# Redesigning a nanobody against a nematode LAMTOR5

Let us begin with a cysteine, set among the leucines of a helix and flanked by strands and loops. It marked our site on late endosomal/lysosomal adaptor and MAPK and MTOR activator 5 (LAMTOR5), from Strongyloidea.

The target sequence: MESKLEKRVEEIMSMPGITGVCVADSNGLSLSAKGSLKAEVAPLGSQLLTLCSLMEPASALPPQVSLLSDHGKVTFSKHEDLILAVHQNN

The starting nanobody: QVQLQESGGGLVQPGGSLRLSCAASGSIDSLDLMGWYRQAPGKQREPVAISLTESQALYAEPVKGRFTISRDNAQNKVYLQMNSLKPEDTAVYYCWLFLLFEGSESWGQGTQVTVSS

Predicted starting complex, target first:
């Protein structure tokens, strides 16, 4: 029995260029991890987005952190009460 | 197995400066993260600075404008330049590495920084 979250994760994983997805709650607890991103990325995403928010405390925009390299891009972002990490291959 | 070796800690007066260095043994991907955490007596270990790229970094609020992290991917090293040191910066400072696709952390043994008059 798949949850609604797992169905949404599979939809993202099916998008062109996506090789990994990790979803966490606002505290960094892994809710789902697929492909190239493991569940241990969840607390990392929470820490990075927290630090990013503290750098821009007056900003109304949701925090986002991107890691870029020859191996692709990993983006950490916050959506409502969830943290989303997505690995895109080049 | 990646191992981390810190250096550069010590005793310094308020307003002084220190530069911490950390060398990683092994192959580090440019998507892997390197940084510094610290732990003061009786407190939990907390992030200080995390290098995202050779030119981009995140800083904890108490150290913004005073500390600068830099990373040398060619030598697998990360540095923390600590200026305008305050007694509340007293802590053990740990080099930290996160291997993104392995989902694993590595920690150095820690180096003591003491800011005291």
């Amino acid at each position: 029995m798949e949850s609604k979250l797992e169905k949404r994760v599979e939809e993202i994983m099916s998008m062109p260029g996506i090789t990994g997805v990790c979803v966490a709650d606002s505290n960094g607890l892994s809710l789902s991890a697929k492909g190239s991103l493991k569940a241990e990325v969840a607390p990392l995403g929470s820490q990075l987005l927290t630090l990013c928010s503290l750098m821009e405390p007056a900003s109304a925009l949701p925090p986002q952190v991107s890691l870029l390299s020859d191996h692709g891009k990993v983006t950490f972002s916050k959506h409502e009460d969830l943290i989303l990490a997505v690995h895109q291959n080049n | 197995q990646v191992q981390l070796q810190e250096s550069g800690g010590g005793l310094v007066q308020p307003g002084g400066s220190l530069r911490l260095s950390c060398a990683a043994s092994g192959s580090i991907d440019s998507l892997d993260l390197m940084g510094w955490y610290r732990q003061a007596p009786g407190k939990q270990r907390e992030p200080v600075a995390i290098s995202l790229t050779e030119s981009q970094a995140l800083y904890a609020e108490p150290v913004k404008g005073r500390f600068t992290i830099s990373r040398d991917n060619a030598q697998n090293k990360v540095y923390l330049q600590m200026n305008s040191l305050k007694p509340e910066d007293t802590a053990v400072y740990y080099c930290w590495l996160f291997l993104l696709f392995e989902g694993s952390e590595s920690w150095g043994q820690g180096t003591q920084v003491t800011v005291s008059s």

Every structure and binding change you will hear about was predicted by computation, not observed. Numbering runs sequentially along each chain, without an antibody scheme. A script chose the replacements, always in the binder, and each trial was built on and compared with the best design so far, the incumbent.

## Trial 1: F98Y and F101R

We started in CDR3, where F98 rested on the target's E40, V41 and L44, and F101 on its S36, L37, V74 and H87. At first pass, F98Y with F101R seemed to hurt predicted binding badly. No reliable pose emerged. A hydroxyl and a charge may have suited these partly greasy patches poorly, though we could not apportion the blame.

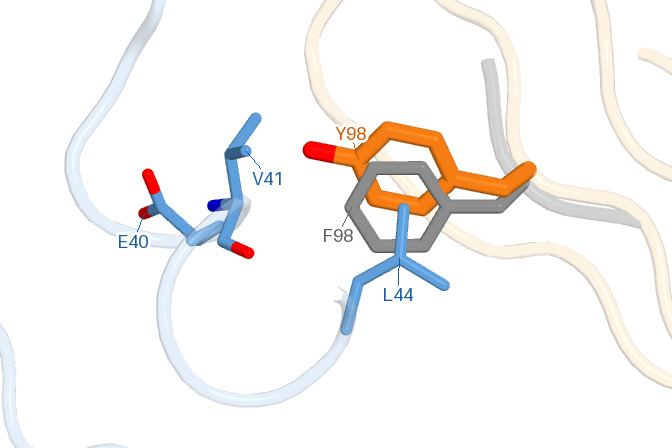
F98Y on the earlier pose beside target E40, V41 and L44, with the old side chain gray, the new orange and the target blue. Here and below, any dashes link polar atoms that lie close in one sampled model; a bond that most other predictions lack is treated as absent in the text.

## Trial 2: D29Q and F101N

D29, in CDR1, hydrogen-bonded to target H71. With D29Q and F101N, the latter again removing the ring beside target L37 and V74, predicted affinity turned out lower. The pose was uncertain, so either an altered hydrogen bond or lost nonpolar surface could have been responsible.

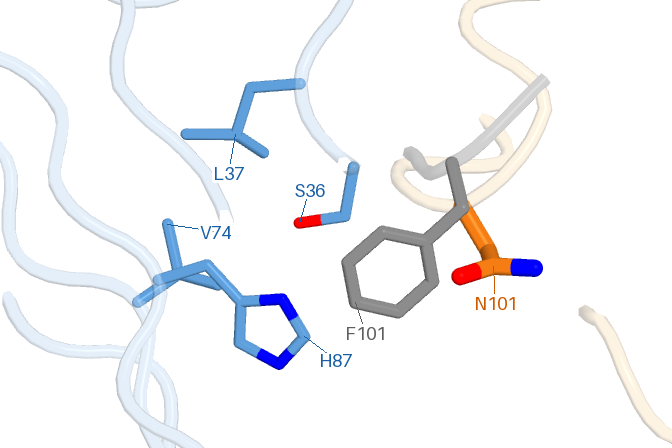
F101N on the earlier pose, with target S36, L37, V74 and H87.

## Trial 3: L52Q

L52, in CDR2, lay against the target's strand residues V65 and L67. Once L52Q was made, the modelled grip was looser than the incumbent's. Glutamine kept L67 but lost V65, while binder L33 lost target L48 and binder F101 lost target V74. An amide was probably a poor partner for this hydrocarbon surface.

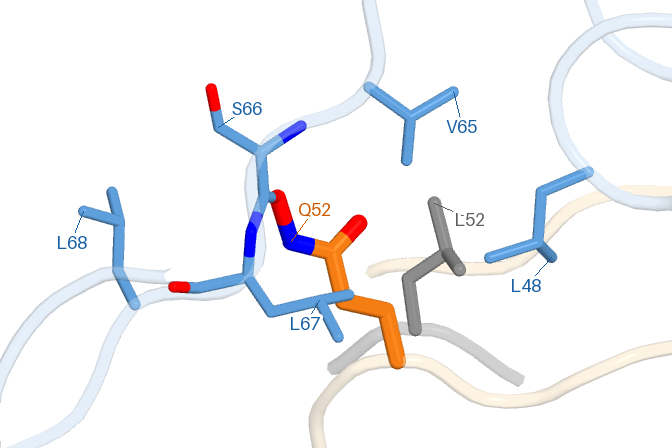
L52Q with target L48, V65, S66, L67 and L68.

## Trial 4: L31I

L31, in CDR1, touched target L67, L68 and S69. Our calculations indicated that L31I strongly favored complex formation, and it became the incumbent. Isoleucine exchanged target L68 for V74, and binder L100 reached target L67. Further away, binder K64 traded side-chain packing on target M55 for a hydrogen bond to its backbone. Branching nearer the backbone apparently fitted these strands better.

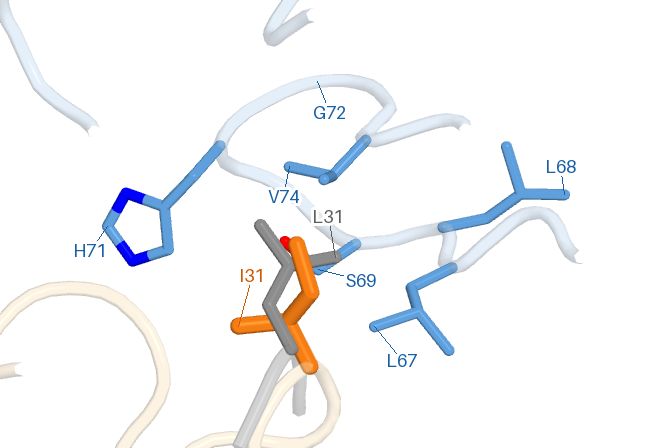
L31I with target L67, L68, S69, H71, G72 and V74.

## Trial 5: S30D and Y59F

S30, in CDR1, only grazed target L68 and S69, as Y59, in CDR2, did target L51 and M55. S30D with Y59F rendered the binder stickier in the model, and both were carried forward. D30 settled against target S69, despite the like charge of target D70 nearby, while F59 remained peripheral. The added packing may have helped, but this trial could not divide the credit.

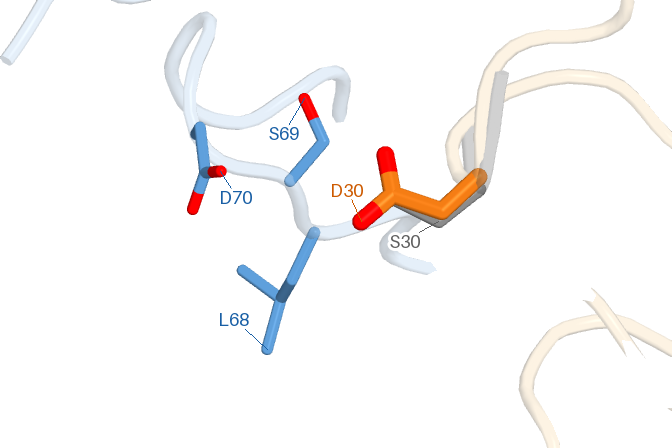
S30D with target L68, S69 and D70.

## Trial 6: F98I and F101D

F98I and F101D replaced the rings lying on target V41 and L44 and on target L37 and V74. The predicted binding outlook was strongly negative, with no dependable pose. Isoleucine lacked the ring's breadth and aspartate brought charge to a largely nonpolar patch; either might have mattered.

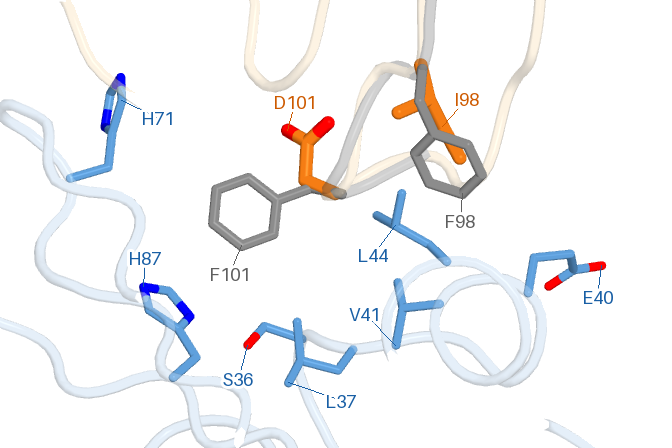
F101D and F98I on the earlier pose, with target S36, L37, E40, V41, L44, H71 and H87.

## Trial 7: F59Y

F59Y restored the hydroxyl to a ring that just brushed target L51 and M55. On a quick look, it seemed to hurt predicted binding. Phenylalanine had therefore contributed to the earlier paired gain, but tyrosine made the same faint contacts, so they did not explain why.

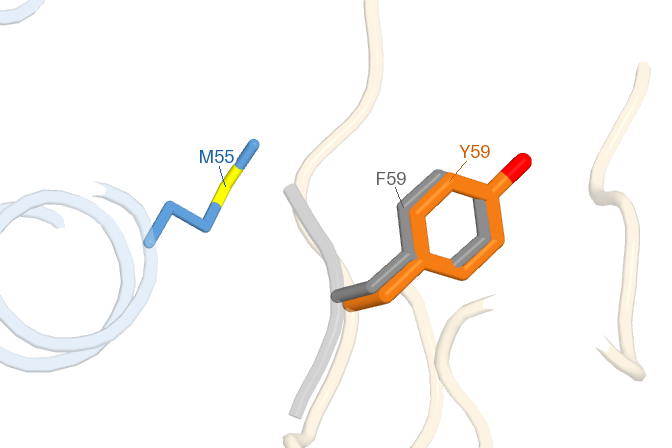
F59Y beside target M55.

## Trial 8: D30S and F101Y

D30 leaned on target S69, and F101 on the patch around target V74. After D30S and F101Y, computed affinity came out far lower, and the pose was unreliable. Keeping an aromatic ring was not enough here. Perhaps the hydroxyl was hard to accommodate, although the reversion at 30 confounded that reading.

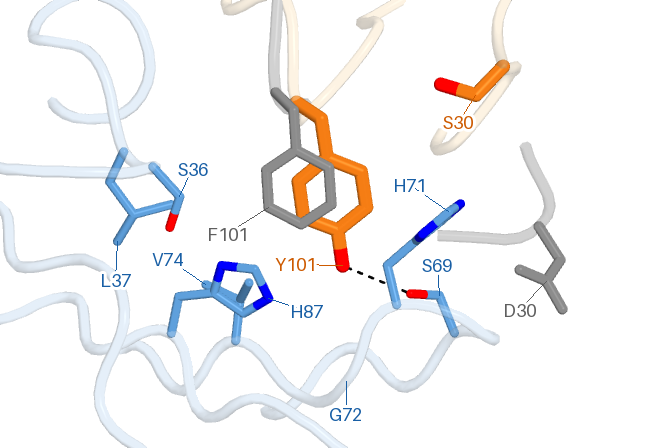
F101Y and D30S with target S36, L37, S69, H71, G72, V74 and H87.

## Trial 9: F101T and E102W

Next to F101 and its patch, E102 formed a backbone hydrogen bond with target K38. With F101T and E102W, the binder was expected to hold on far more loosely than the incumbent. The model found no convincing pose. Threonine may have been too small to cover the patch, or tryptophan too bulky next door.

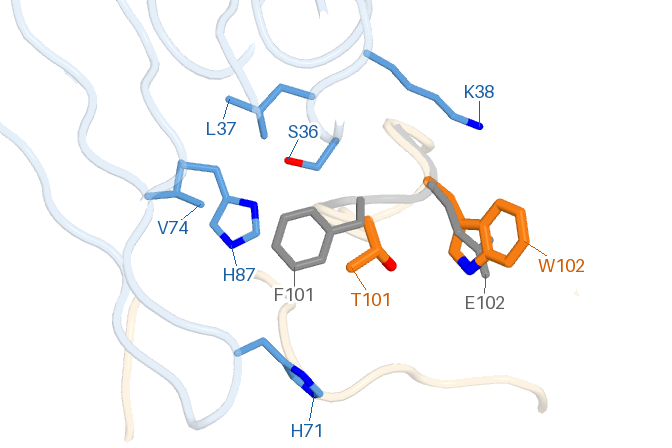
F101T and E102W on the earlier pose, with target S36, L37, K38, H71, V74 and H87.

## Trial 10: W96M and F101E

W96, in CDR3, sat on target L44, and F101 near target L37 and V74. The calculations indicated that W96M with F101E strongly disfavored the complex. The binder adopted a different pose, with M96 against target R8 and E101 against target L82 and the like-charged D81. Losing both aromatics plausibly left too little to hold the original site.

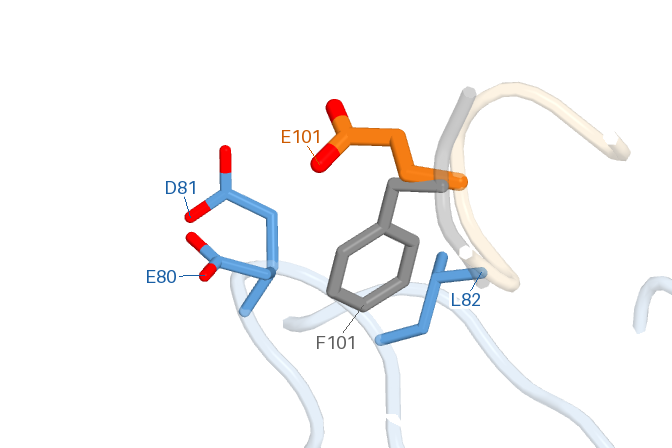
F101E with target E80, D81 and L82, the old binder laid onto the new pose.

## Trial 11: F98K

F98K changed only the ring on target E40, V41 and L44. It left the modelled binder far less sticky, without a trustworthy pose. You might have expected lysine to pair with target E40, but covering the neighboring valine and leucine evidently counted for more.

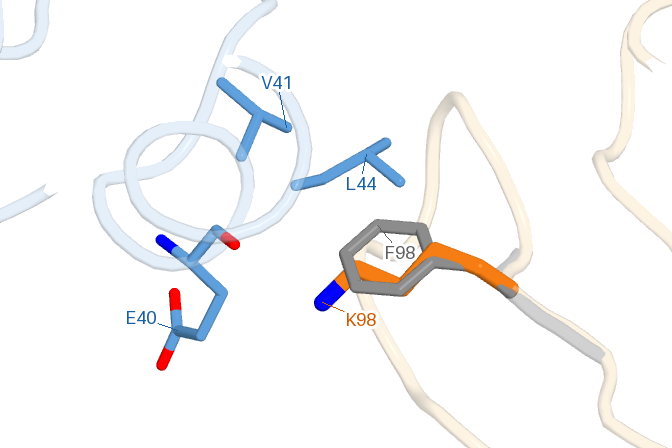
F98K on the earlier pose, with target E40, V41 and L44.

## Trial 12: I31V and E102K

I31 now touched target L67 and S69, while E102 had its backbone bond to target K38. For I31V with E102K, the predicted outlook was negative. Valine kept only L67, binder L100 lost that same residue, and K102 scarcely reached K38. A shorter side chain at 31, or a positive charge near the target's lysine, could account for it.

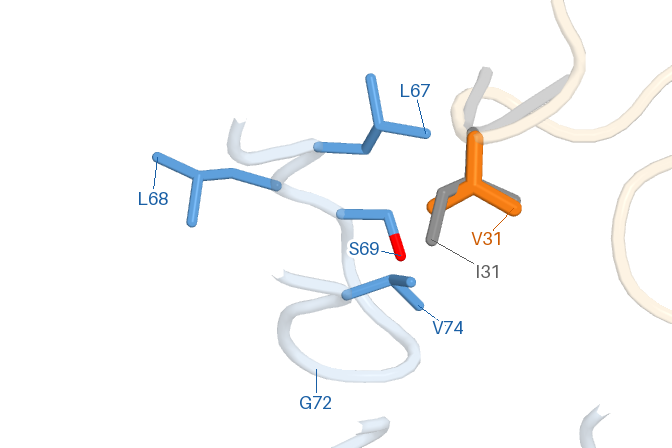
I31V with target L67, L68, S69, G72 and V74.

## Trial 13: L33N and F101Q

L33, in CDR1, bridged the target's helical L44 and L48 and its strand residue L67, while F101 covered the patch around target V74. L33N with F101Q seemed to damage predicted binding severely. No firm pose was found, perhaps because amides now faced both hydrophobic surfaces.

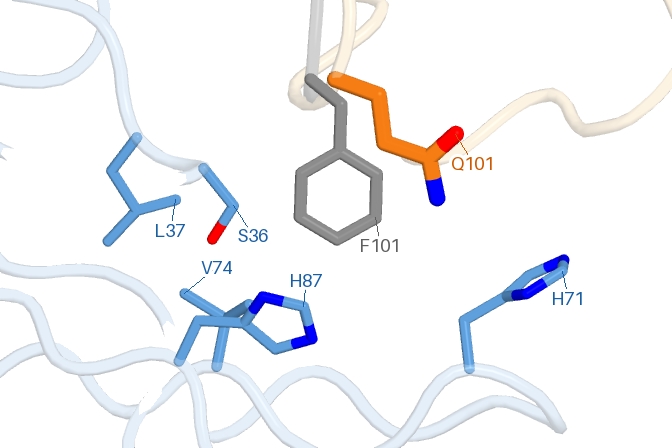
F101Q on the earlier pose, with target S36, L37, H71, V74 and H87.

## Trial 14: E102Q

E102Q removed the charge from the residue whose backbone bonded to target K38. Predicted affinity turned out about the same, and the incumbent stayed. Glutamine made only glancing contact with K38, suggesting that neither that bond nor the negative charge was essential.

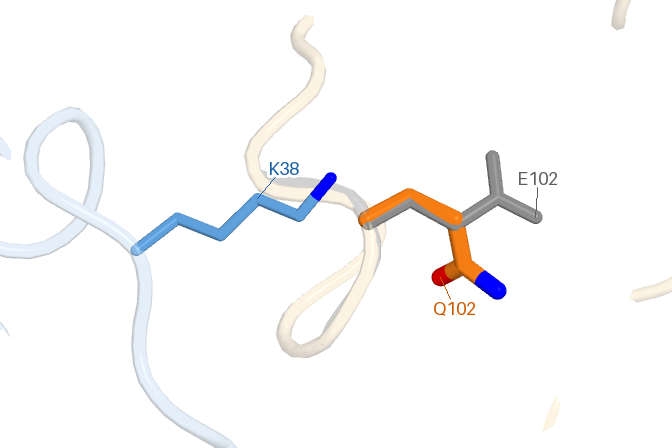
E102Q beside target K38.

## Trial 15: L58F and F59L

L58, in CDR2, nestled among target L48, L51, C52 and M55, with F59 skimming L51 and M55. Once L58F and F59L were made, the computed grip loosened. F58 kept only L51 and M55, and L59 made no lasting contact. Binder F101 gained target H71, but binder D30, I50 and L52 lost target S69, L48 and V65, respectively. The ring may have fitted poorly beside our cysteine, though F59L could also have contributed.

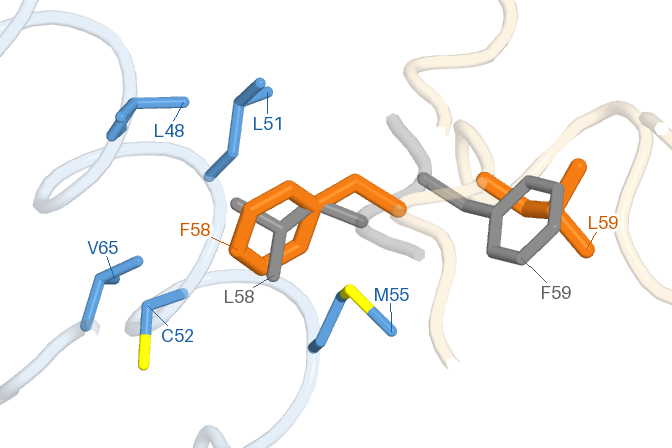
L58F and F59L with target L48, L51, C52, M55 and V65.

## Trial 16: D30L and L100Y

D30 rested on target S69, and L100, in CDR3, on target L67 and V74. Our calculations put D30L with L100Y at a large disadvantage in forming the complex. The pose was unresolved. Tyrosine might have crowded the strands, but its effect was not isolated.

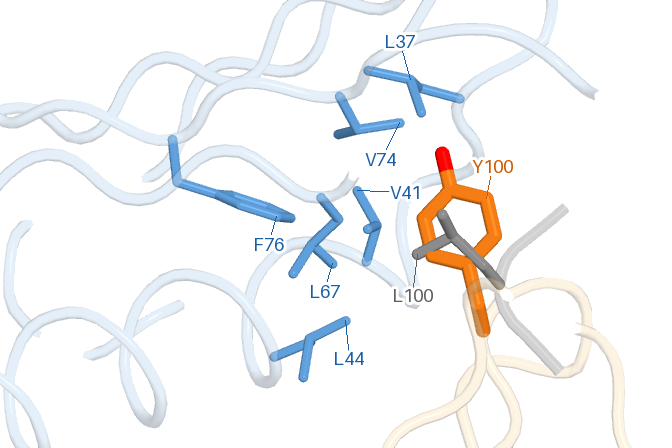
L100Y with target L37, V41, L44, L67, V74 and F76.

## Trial 17: D30I and F59N

D30I and F59N altered the residues beside target S69 and at the fringe of target L51 and M55. They made the binder about as sticky as before in the model, and were not kept. I30 still met S69, without the like charge near target D70, and N59 stayed marginal. Either both positions were fairly tolerant or opposing effects cancelled.

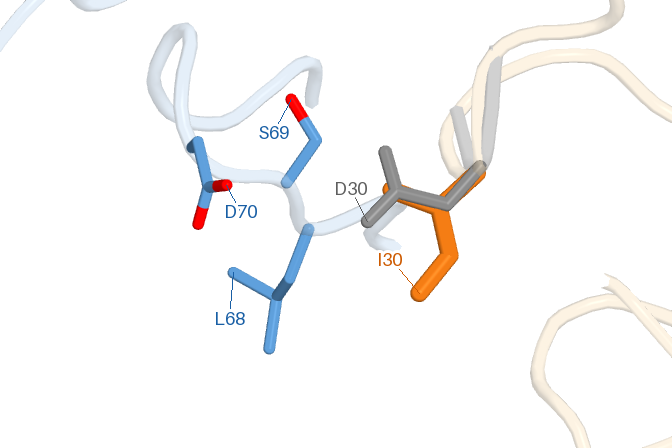
D30I with target L68, S69 and D70.

## Trial 18: L33R and F98L

L33 and F98 both bore on target L44, with L33 also reaching target L48 and L67, and F98 target E40 and V41. The predicted outlook for L33R with F98L was very poor, and no credible pose remained. Arginine among leucines would probably be costly, and the smaller side chain at 98 may have added to the loss.

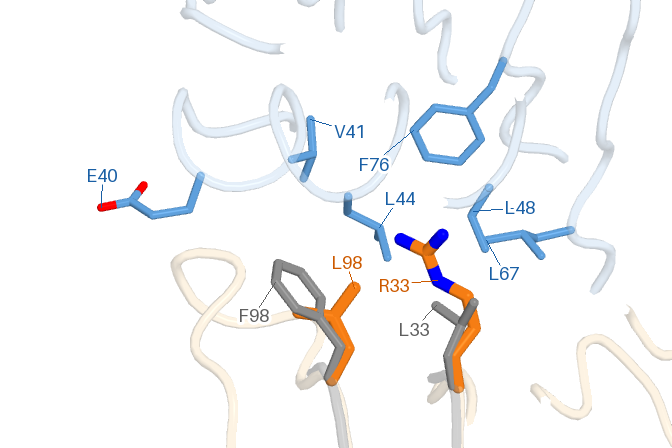
L33R and F98L on the earlier pose, with target E40, V41, L44, L48, L67 and F76.

## What the target wanted

The best design came from trial 5 and carried S30D, L31I and Y59F. It was predicted to bind far better than the start, with a confidently modelled interface.

Its sequence: QVQLQESGGGLVQPGGSLRLSCAASGSIDDIDLMGWYRQAPGKQREPVAISLTESQALFAEPVKGRFTISRDNAQNKVYLQMNSLKPEDTAVYYCWLFLLFEGSESWGQGTQVTVSS

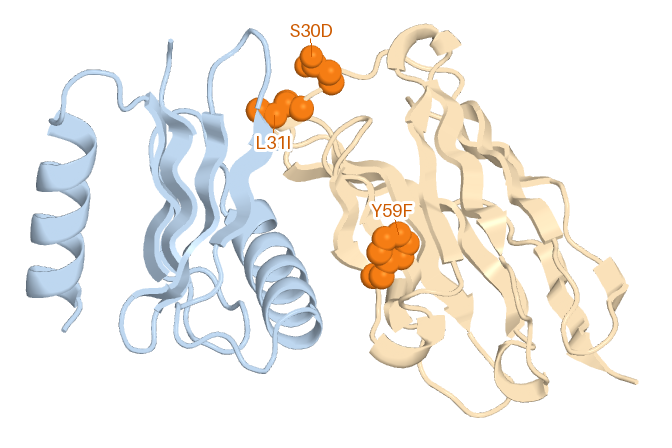
The final complex, with the target pale blue, the binder pale orange and side chains differing from the start as orange spheres.

So what should you take away? The predictions favored a mostly hydrophobic, closely fitted binder face. Isoleucine at 31 and leucines at 52 and 100 covered the target's strands, L33 bridged strand and helix, and L58 sat beside target C52. W96, F98 and F101 supplied the CDR3 aromatics. Every variant altering 98 or 101 fared worse, although only 98 was changed alone.

Around this core, binder D29, Y37 and K64 hydrogen-bonded to target H71, Q47 and the M55 backbone. Positions 30, 59 and 102 looked more forgiving, with phenylalanine preferred to tyrosine at 59. Above all, the predictions favored keeping charges and amides off the hydrophobic patches, and avoiding extra bulk where a leucine already fitted.